The starting design was a 121-residue nanobody (VHH) that sat against a helix and a neighbouring strand of its target, the uncharacterized 11.0 kDa protein of the thcB-thcC intergenic region of Rhodococcus erythropolis. All structures and binding outcomes described here were predicted computationally, not measured.

Target sequence: MYRVTIVYNHPADPAAFDEHYSSKHVPLVQQIPSVKRFAAGKCDSLDGNPPSAYALAQLYFESKAEAGQAFASPEGQNAAADVANFASGGVTMLFTDEETVLP

Starting nanobody: EVQLLESGGGEVQPGGSLRLSCAASGFTFSNYVMSWYRQAPGKQREWVSTIRTDGGTEYAESVKGRFTISRDNAKNTLYLQMSSLRAEDTAVYYCAAKGLSLRLGGLIGYWGQGTLVTVKP

Computed backbone of the complex, before any changes:
């Protein structure tokens, strides 16, 4: 599977981030074609220290070609354009051809 | 090549009005969050106003009710309508754009060269 990971840095206003993400951003992402799985969550830590990032989202596609076509689509562009509306701390996008080592 | 070109600055009396424009090229304007910043002599650059890709607007407290940000995506142009101008509004005003770059894997920003607004004492 081809995985797109979006790492959200700590925003200036976490409550505003959460509200926009759930009410505006998630519905836009749900319109993106060919997404096999969409999962997101706030970051935590095993030791109680502040985590290095605020939240993380993952989108799964069958292939790199399908991910490329999805982001080029109007729906993909609408979702990408919305990121700057709420991600005040910035983002890092990571693209991985994911290999399953343990099922 | 990305360009942000501000215009509309000038001298104005206290209580007066000006309209700033920012012509954008070299990127998909409708996909970018657009902002105005300003820098008074000897001061740090400060945020003035933002208009998001969904049309939502935000303003610094010092300009609320006096300034209106807008955009025309068909003309690739950002606007700032300024009214009830005060001496404290004297500054160079900068257009800024922020959007997601898939190639760079993050948010990227661009700045204009600025346009001077002088409110006479």
């Amino acid at each position: 599977m081809y995985r797109v990971t979006i790492v959200y840095n700590h925003p200036a206003d976490p409550a505003a981030f959460d509200e926009h993400y759930s009410s505006k951003h998630v519905p836009l992402v749900q319109q993106i074609p060919s997404v096999k799985r969409f999962a997101a969550g706030k970051c935590d830590s095993l030791d109680g220290n502040p985590p290095s990032a605020y939240a993380l989202a993952q989108l799964y596609f069958e292939s790199k070609a399908e991910a490329g076509q999805a982001f080029a689509s109007p729906e993909g562009q609408n979702a990408a354009a919305d990121v700057a509306n709420f991600a005040s701390g910035g983002v890092t996008m990571l693209f991985t051809d994911e290999e399953t080592v343990l099922p | 090549e990305v360009q942000l070109l501000e215009s509309g600055g000038g001298e104005v009396q206290p209580g007066g009005s000006l309209r700033l424009s920012c012509a954008a090229s070299g990127f998909t304007f409708s996909n970018y969050v657009m902002s105005w910043y300003r820098q008074a002599p000897g001061k740090q650059r400060e945020w003035v106003s933002t208009i998001r890709t969904d049309g939502g607007t935000e303003y610094a407290e010092s300009v609320k009710g006096r300034f209106t940000i807008s955009r025309d995506n068909a003309k690739n142009t950002l606007y700032l309508q300024m009214s009830s101008l005060r001496a404290e509004d004297t500054a160079v005003y900068y257009c800024a754009a922020k959007g997601l770059s898939l190639r760079l894997g993050g948010l990227i920003g661009y700045w204009g060269q600025g346009t001077l607004v002088t409110v006479k004492p």

Residues were numbered sequentially along each chain, not by an antibody scheme. In the binder's CDR1, Asn31 rested on target Ala81, and Val33 on target Ala84 and Asn85. In CDR2, Arg52 lay against target Asn85, while Thr53 hydrogen-bonded to that asparagine and to the backbone of target Ala81. CDR3 supplied a hydrophobic surface: Leu100 met the target's Ala80, Val83 and Met93, Leu102 its Phe71 and Met93, and Leu107 its Ala84, Ala87 and Gly90. Binder Gly105 formed a main-chain hydrogen bond with target Met93. Each trial was compared with the parent sequence, meaning the best design up to that point.

## Trial 1: N31F

The N31F mutation left the ranking essentially unchanged and was not kept. Phenylalanine preserved the contact with target Ala81 and also reached Gln77. Elsewhere, target Lys24 formed a salt bridge with binder Asp54 but came near the like-charged Arg52, and binder Thr53 lost its bond to the Ala81 backbone. These gains and losses may have cancelled.

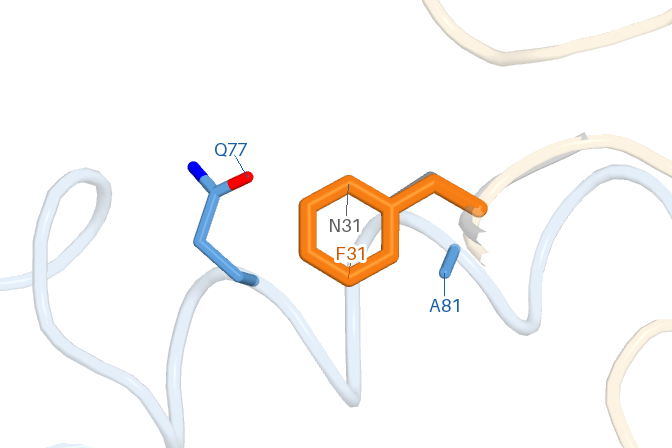
N31F beside target Gln77 and Ala81, with the old side chain in gray, the new one in orange and target residues in blue. Here and below, any dashes link polar atoms that lie close in one sampled model; a bond that most other predictions lack is treated as absent in the text.

## Trial 2: G105S

G105S ranked far lower than the parent sequence and was discarded. Glycine had bonded backbone to backbone with target Met93, whereas the serine variant could not be placed reliably on the target. Such a close approach to the strand may require glycine's small size or conformational freedom.

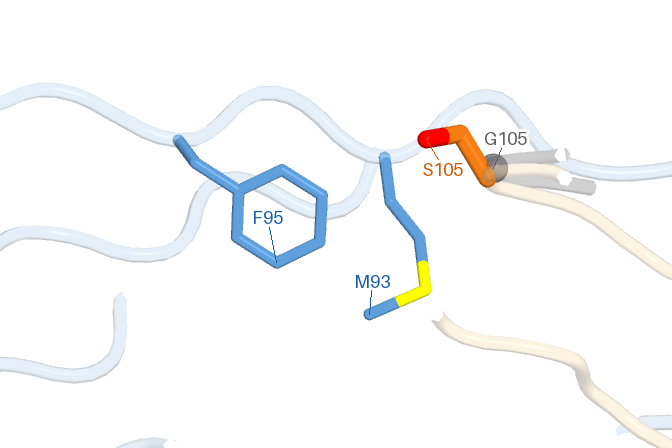
G105S shown with target Met93 and Phe95.

## Trial 3: K98L

With K98L, the design ranked much lower, so lysine stayed. Lys98 had only grazed target Ala84, yet its replacement left no dependable binding pose. So slight a contact did not explain the result, although the lysine may have helped to shape CDR3.

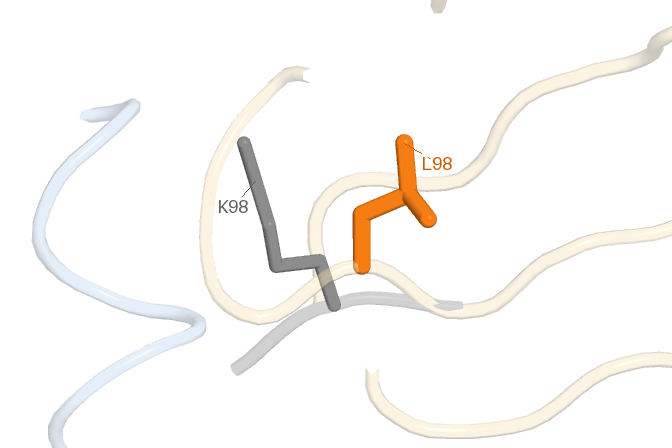
K98L, with the old binder superimposed on the new pose and no target residue near enough to draw.

## Trial 4: R52Q

R52Q ranked far below the parent sequence and was dropped. Arginine had lain against target Asn85, and with the shorter, neutral glutamine the predicted complex became uncertain. The arginine's reach, its charge or both may have been needed.

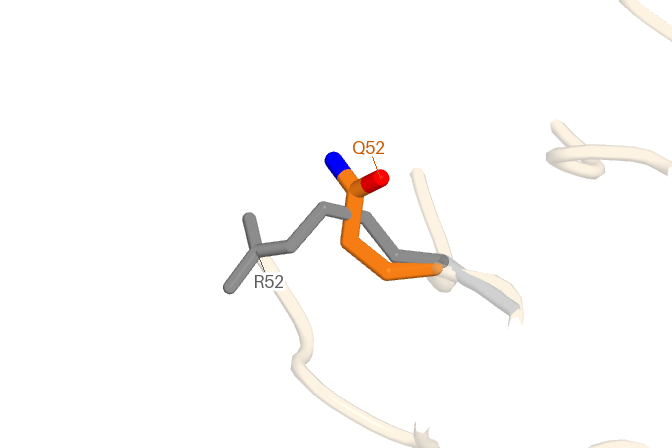
R52Q, with the earlier binder overlaid on the new pose and no target residue within drawing range.

## Trial 5: T53Y

The T53Y variant ranked far lower and was set aside. Threonine had hydrogen-bonded to target Asn85 and the Ala81 backbone, but no trustworthy pose emerged with tyrosine. A large aromatic ring probably could not fit where a short hydroxyl-bearing side chain had met the helix.

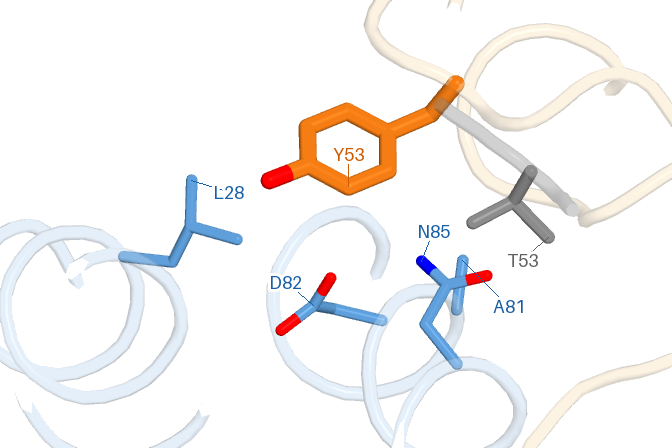
T53Y among target Leu28, Ala81, Asp82 and Asn85.

## Trial 6: R52T

R52T sent the design much lower in rank, and arginine was retained. The contact with target Asn85 gave way to a poorly defined complex. Like glutamine, threonine is shorter than arginine and uncharged, so the two trials could not separate length from charge.

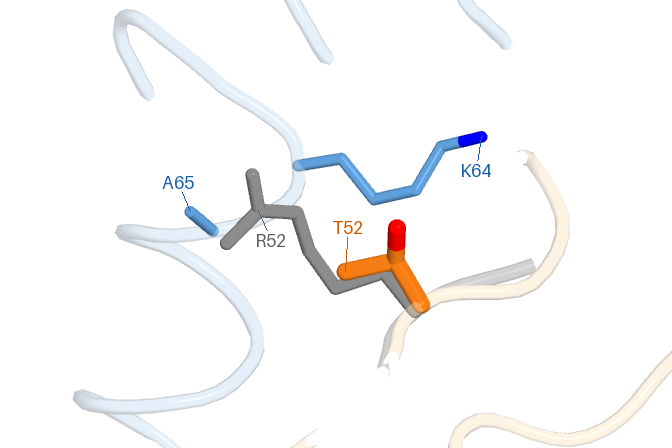
R52T with target Lys64 and Ala65, the old binder laid over the new pose.

## Trial 7: N31H

N31H ranked higher and became the parent sequence. Histidine kept the asparagine's contact with target Ala81 and extended to Gln77, while binder Thr53 gave up its bond to the Ala81 backbone. Phenylalanine had reached the same residues without benefit, which suggested that a smaller, polar ring better suited the glutamine's surroundings.

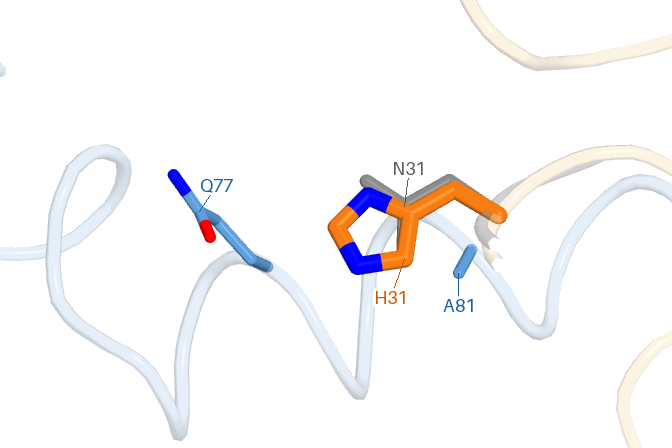
N31H next to target Gln77 and Ala81.

## Trial 8: H31T

H31T ranked lower than the new parent sequence and was not adopted. Threonine still touched target Ala81 but no longer met Gln77, consistent with the histidine's longer reach being part of its advantage.

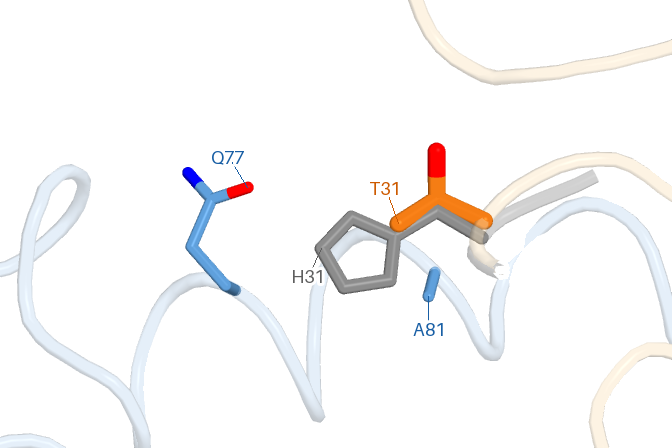
H31T shown against target Gln77 and Ala81.

## Trial 9: T53Q

A far lower rank followed T53Q, and threonine remained. Glutamine kept a hydrogen bond to target Asn85, leaned on Ala81 and bonded to its backbone, but the bond from the binder's main chain to Asn85 disappeared. Binder Val33 also lost target Asn85, and binder His31 lost Ala81 while gaining a bond to Gln77. Binder Lys98 and Leu107 gained packing against target Ala84 and Val83, respectively. The longer side chain may have disturbed a close fit around Asn85 that the new contacts could not replace.

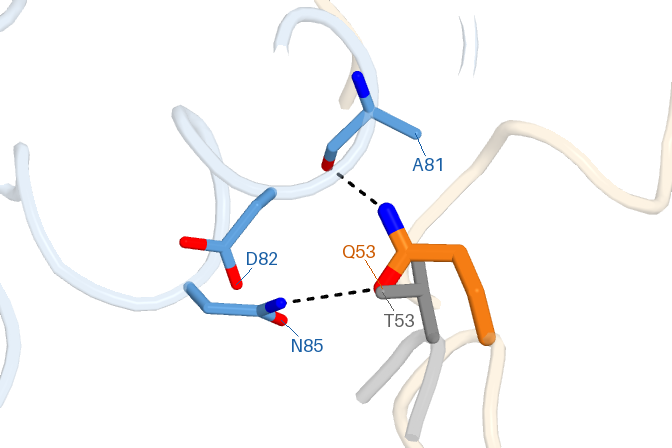
T53Q with target Ala81, Asp82 and Asn85.

## Trial 10: G106F

The G106F mutation ranked higher and was carried forward alongside His31. Phenylalanine, like glycine, only brushed target Val91, although binder Leu102 now also met target Ala80. The benefit may have been indirect, since replacing glycine restricts the conformations open to a loop.

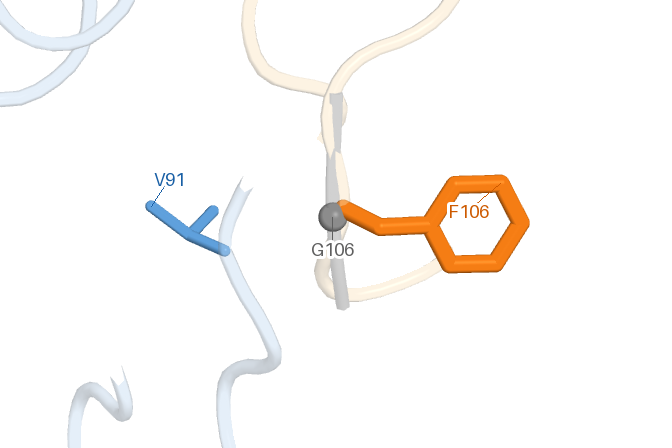
G106F near target Val91.

## Trial 11: F106W

F106W placed the design lower, leaving the parent sequence as it was. Both rings made only marginal contact with target Val91, so the contacts offered no explanation for the difference.

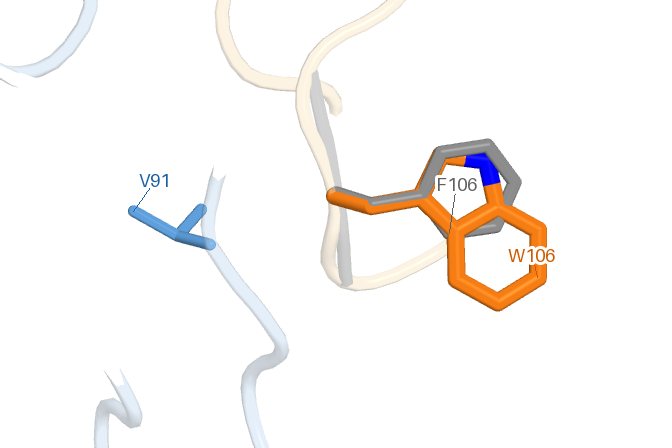
F106W alongside target Val91.

## Trial 12: V33T

V33T ranked far lower and was rejected. Valine had nestled against target Ala84 and Asn85, whereas threonine yielded no convincing arrangement of the two proteins. Because these side chains are nearly the same shape, the likely cause was the exchange of a methyl group for a hydroxyl, which is costly to bury without a hydrogen-bond partner.

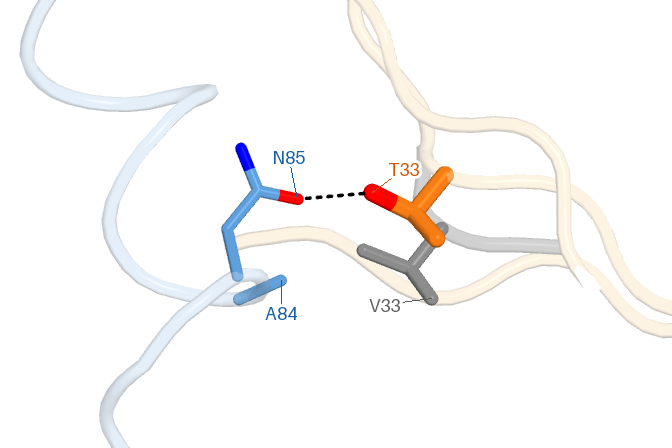
V33T beside target Ala84 and Asn85.

## Trial 13: F106R

With F106R, the design ranked slightly higher and became the parent sequence. Arginine, like phenylalanine, scarcely reached target Val91, and no contact accounted for the small gain. The acceptance of a charged residue suggested a solvent-exposed position with no need for an aromatic ring.

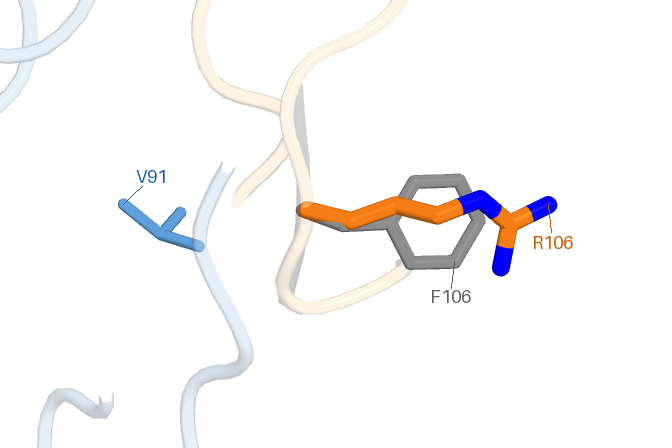
F106R shown with target Val91.

## Trial 14: T53G

T53G ranked well below the parent sequence, a large drop, and was abandoned. Threonine had held target Asn85 through both main chain and side chain, and with glycine the binder's placement became unreliable. Removing the side chain probably cost a hydrogen bond and loosened CDR2.

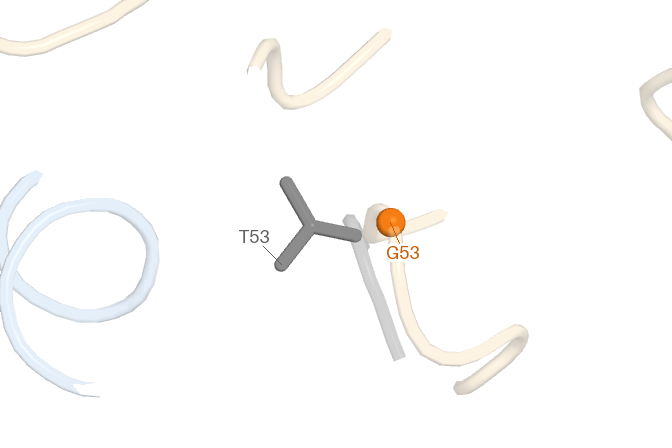
T53G, with the previous binder superimposed on the new pose and no target residue close enough to show.

## Trial 15: E58D

E58D ranked about level with the parent sequence, which was retained. Neither acidic residue made a lasting contact with the target from this CDR2 position. Binder His31 lost its packing against target Gln77, at no evident cost in this case.

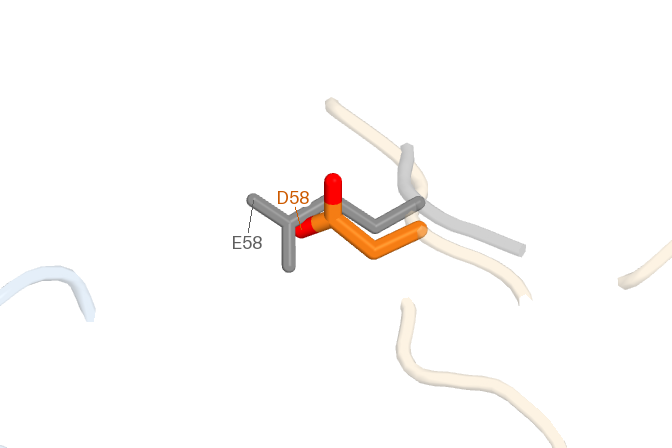
E58D, with no target residue near enough to appear.

## Trial 16: H31G

The design ranked lower with H31G, so histidine stayed. In the parent sequence, His31 lay against target Gln77 and Ala81 and also hydrogen-bonded to Gln77, whereas glycine merely skimmed Ala81. Binder Thr53 gained packing against target Ala81 and a bond to its backbone, apparently too little to make up for the ring.

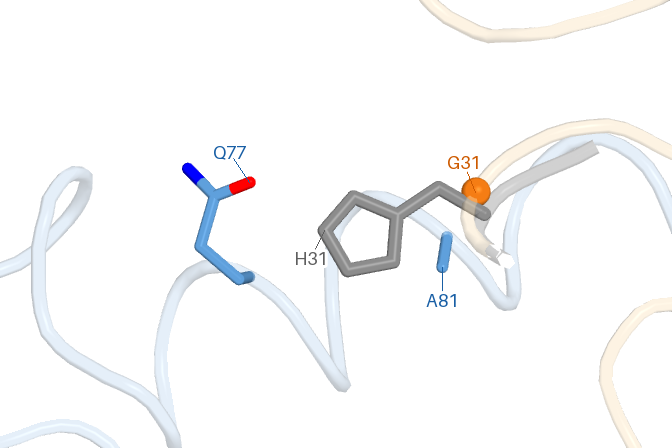
H31G near target Gln77 and Ala81.

## Trial 17: L100F

L100F ranked lower and was not carried forward. Phenylalanine kept the leucine's contacts with target Ala80, Val83 and Met93 and added Val91. Binder Thr53 and Leu107 gained packing against target Asn85 and Val91, respectively, and binder Asp54 formed a salt bridge with target Lys24, but His31 no longer rested on target Gln77. The contacts did not clearly explain the decline, though the larger ring may have shifted the binder into a poorer fit.

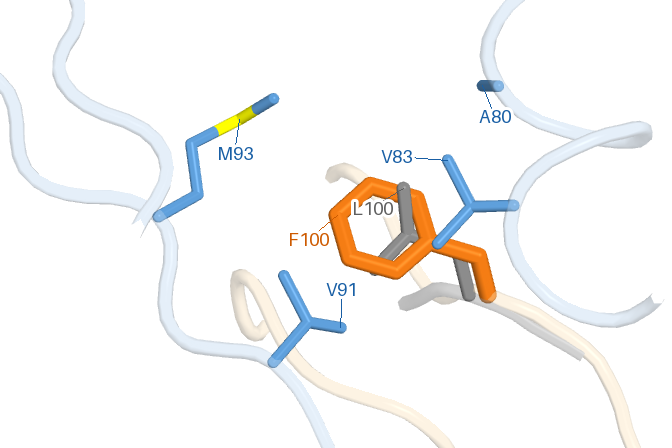
L100F among target Ala80, Val83, Val91 and Met93.

## Trial 18: L107W

L107W brought a far lower rank and was discarded. Tryptophan retained target Ala84 and Gly90 but exchanged Ala87 for Val91. Although binder Leu102 gained target Gly76, the main-chain bond from Gly105 to target Met93 was lost, as was the packing of His31 and Val33 against target Gln77 and Asn85, respectively. The bulky indole may have prised CDR3 away from the strand.

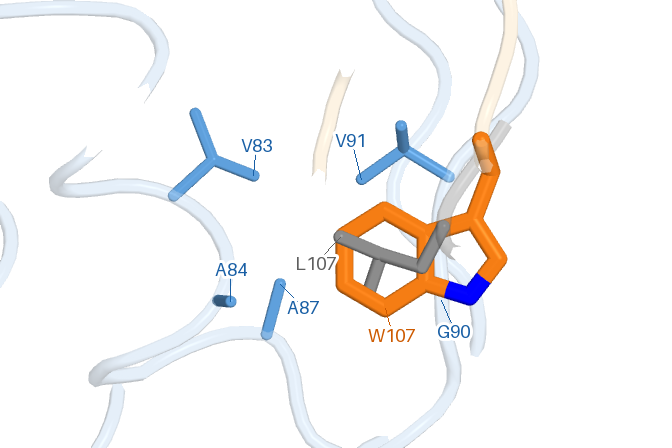
L107W with target Val83, Ala84, Ala87, Gly90 and Val91.

## Trial 19: L107Y

L107Y ranked about the same as the parent sequence and did not replace it. Tyrosine kept all the leucine's contacts, added target Val83 and Val91, and hydrogen-bonded to the backbones of Val83 and Ala87. Binder Arg52 also bonded to the backbone of target Asn85. These gains may have been offset as binder Asp54 approached the like-charged target Asp82 and His31 lost its packing against target Gln77. Unlike tryptophan, tyrosine spared the binder's main-chain bond to target Met93.

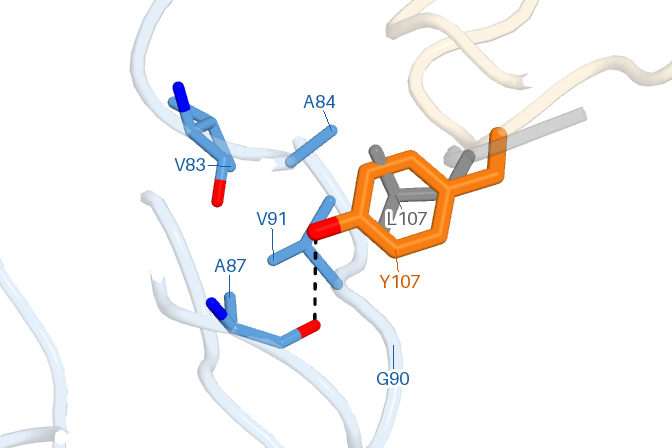
L107Y among target Val83, Ala84, Ala87, Gly90 and Val91.

## The resulting design

The best design was that of trial 13, which carried N31H and G106R and ranked far higher than the starting nanobody. Its interface was predicted with confidence.

Final sequence: EVQLLESGGGEVQPGGSLRLSCAASGFTFSHYVMSWYRQAPGKQREWVSTIRTDGGTEYAESVKGRFTISRDNAKNTLYLQMSSLRAEDTAVYYCAAKGLSLRLGRLIGYWGQGTLVTVKP

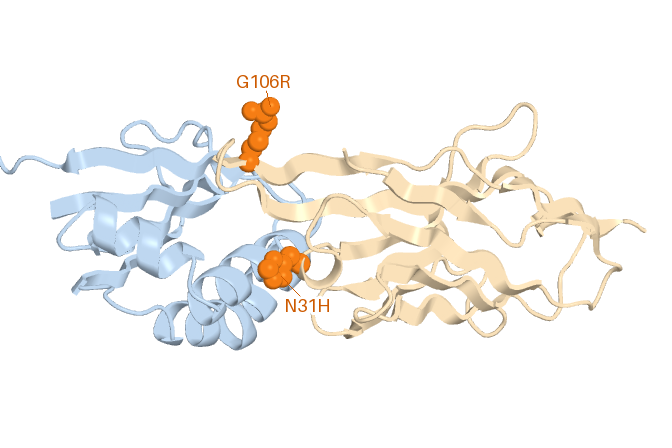
The whole final complex, with the target in pale blue, the binder in pale orange and the side chains that differ from the start as orange spheres.

Along the target's helix, the predictions favored closely fitted side chains. Histidine was the best residue tried at binder position 31, where its polar ring reached target Gln77 and Ala81. Around target Ala84 and Asn85, the preference was for a small nonpolar Val33, a long, positively charged Arg52 and a short, hydrogen-bonding Thr53. Every replacement tried at these three binder positions ranked far lower.

In CDR3, the modelled interface rested on Leu100, Leu102 and Leu107 covering the largely hydrophobic surface between the target's helices and strand, with Gly105 bonded to the backbone of target Met93. Leucine was preferred to phenylalanine at position 100, position 107 accepted leucine or tyrosine but not tryptophan, and position 102 was not varied. Positions with little contact also mattered: lysine was strongly favored over leucine at 98, and arginine or phenylalanine over glycine at 106.

The predictions therefore argued against adding polarity at binder position 33, shortening and neutralizing 52, resizing 53, adding a side chain at 105, or crowding the leucine positions. Additional contacts alone did not ensure better predicted binding. The gains came at the edges of the interface, from mutations that preserved the hydrogen bonds to target Asn85 and Met93.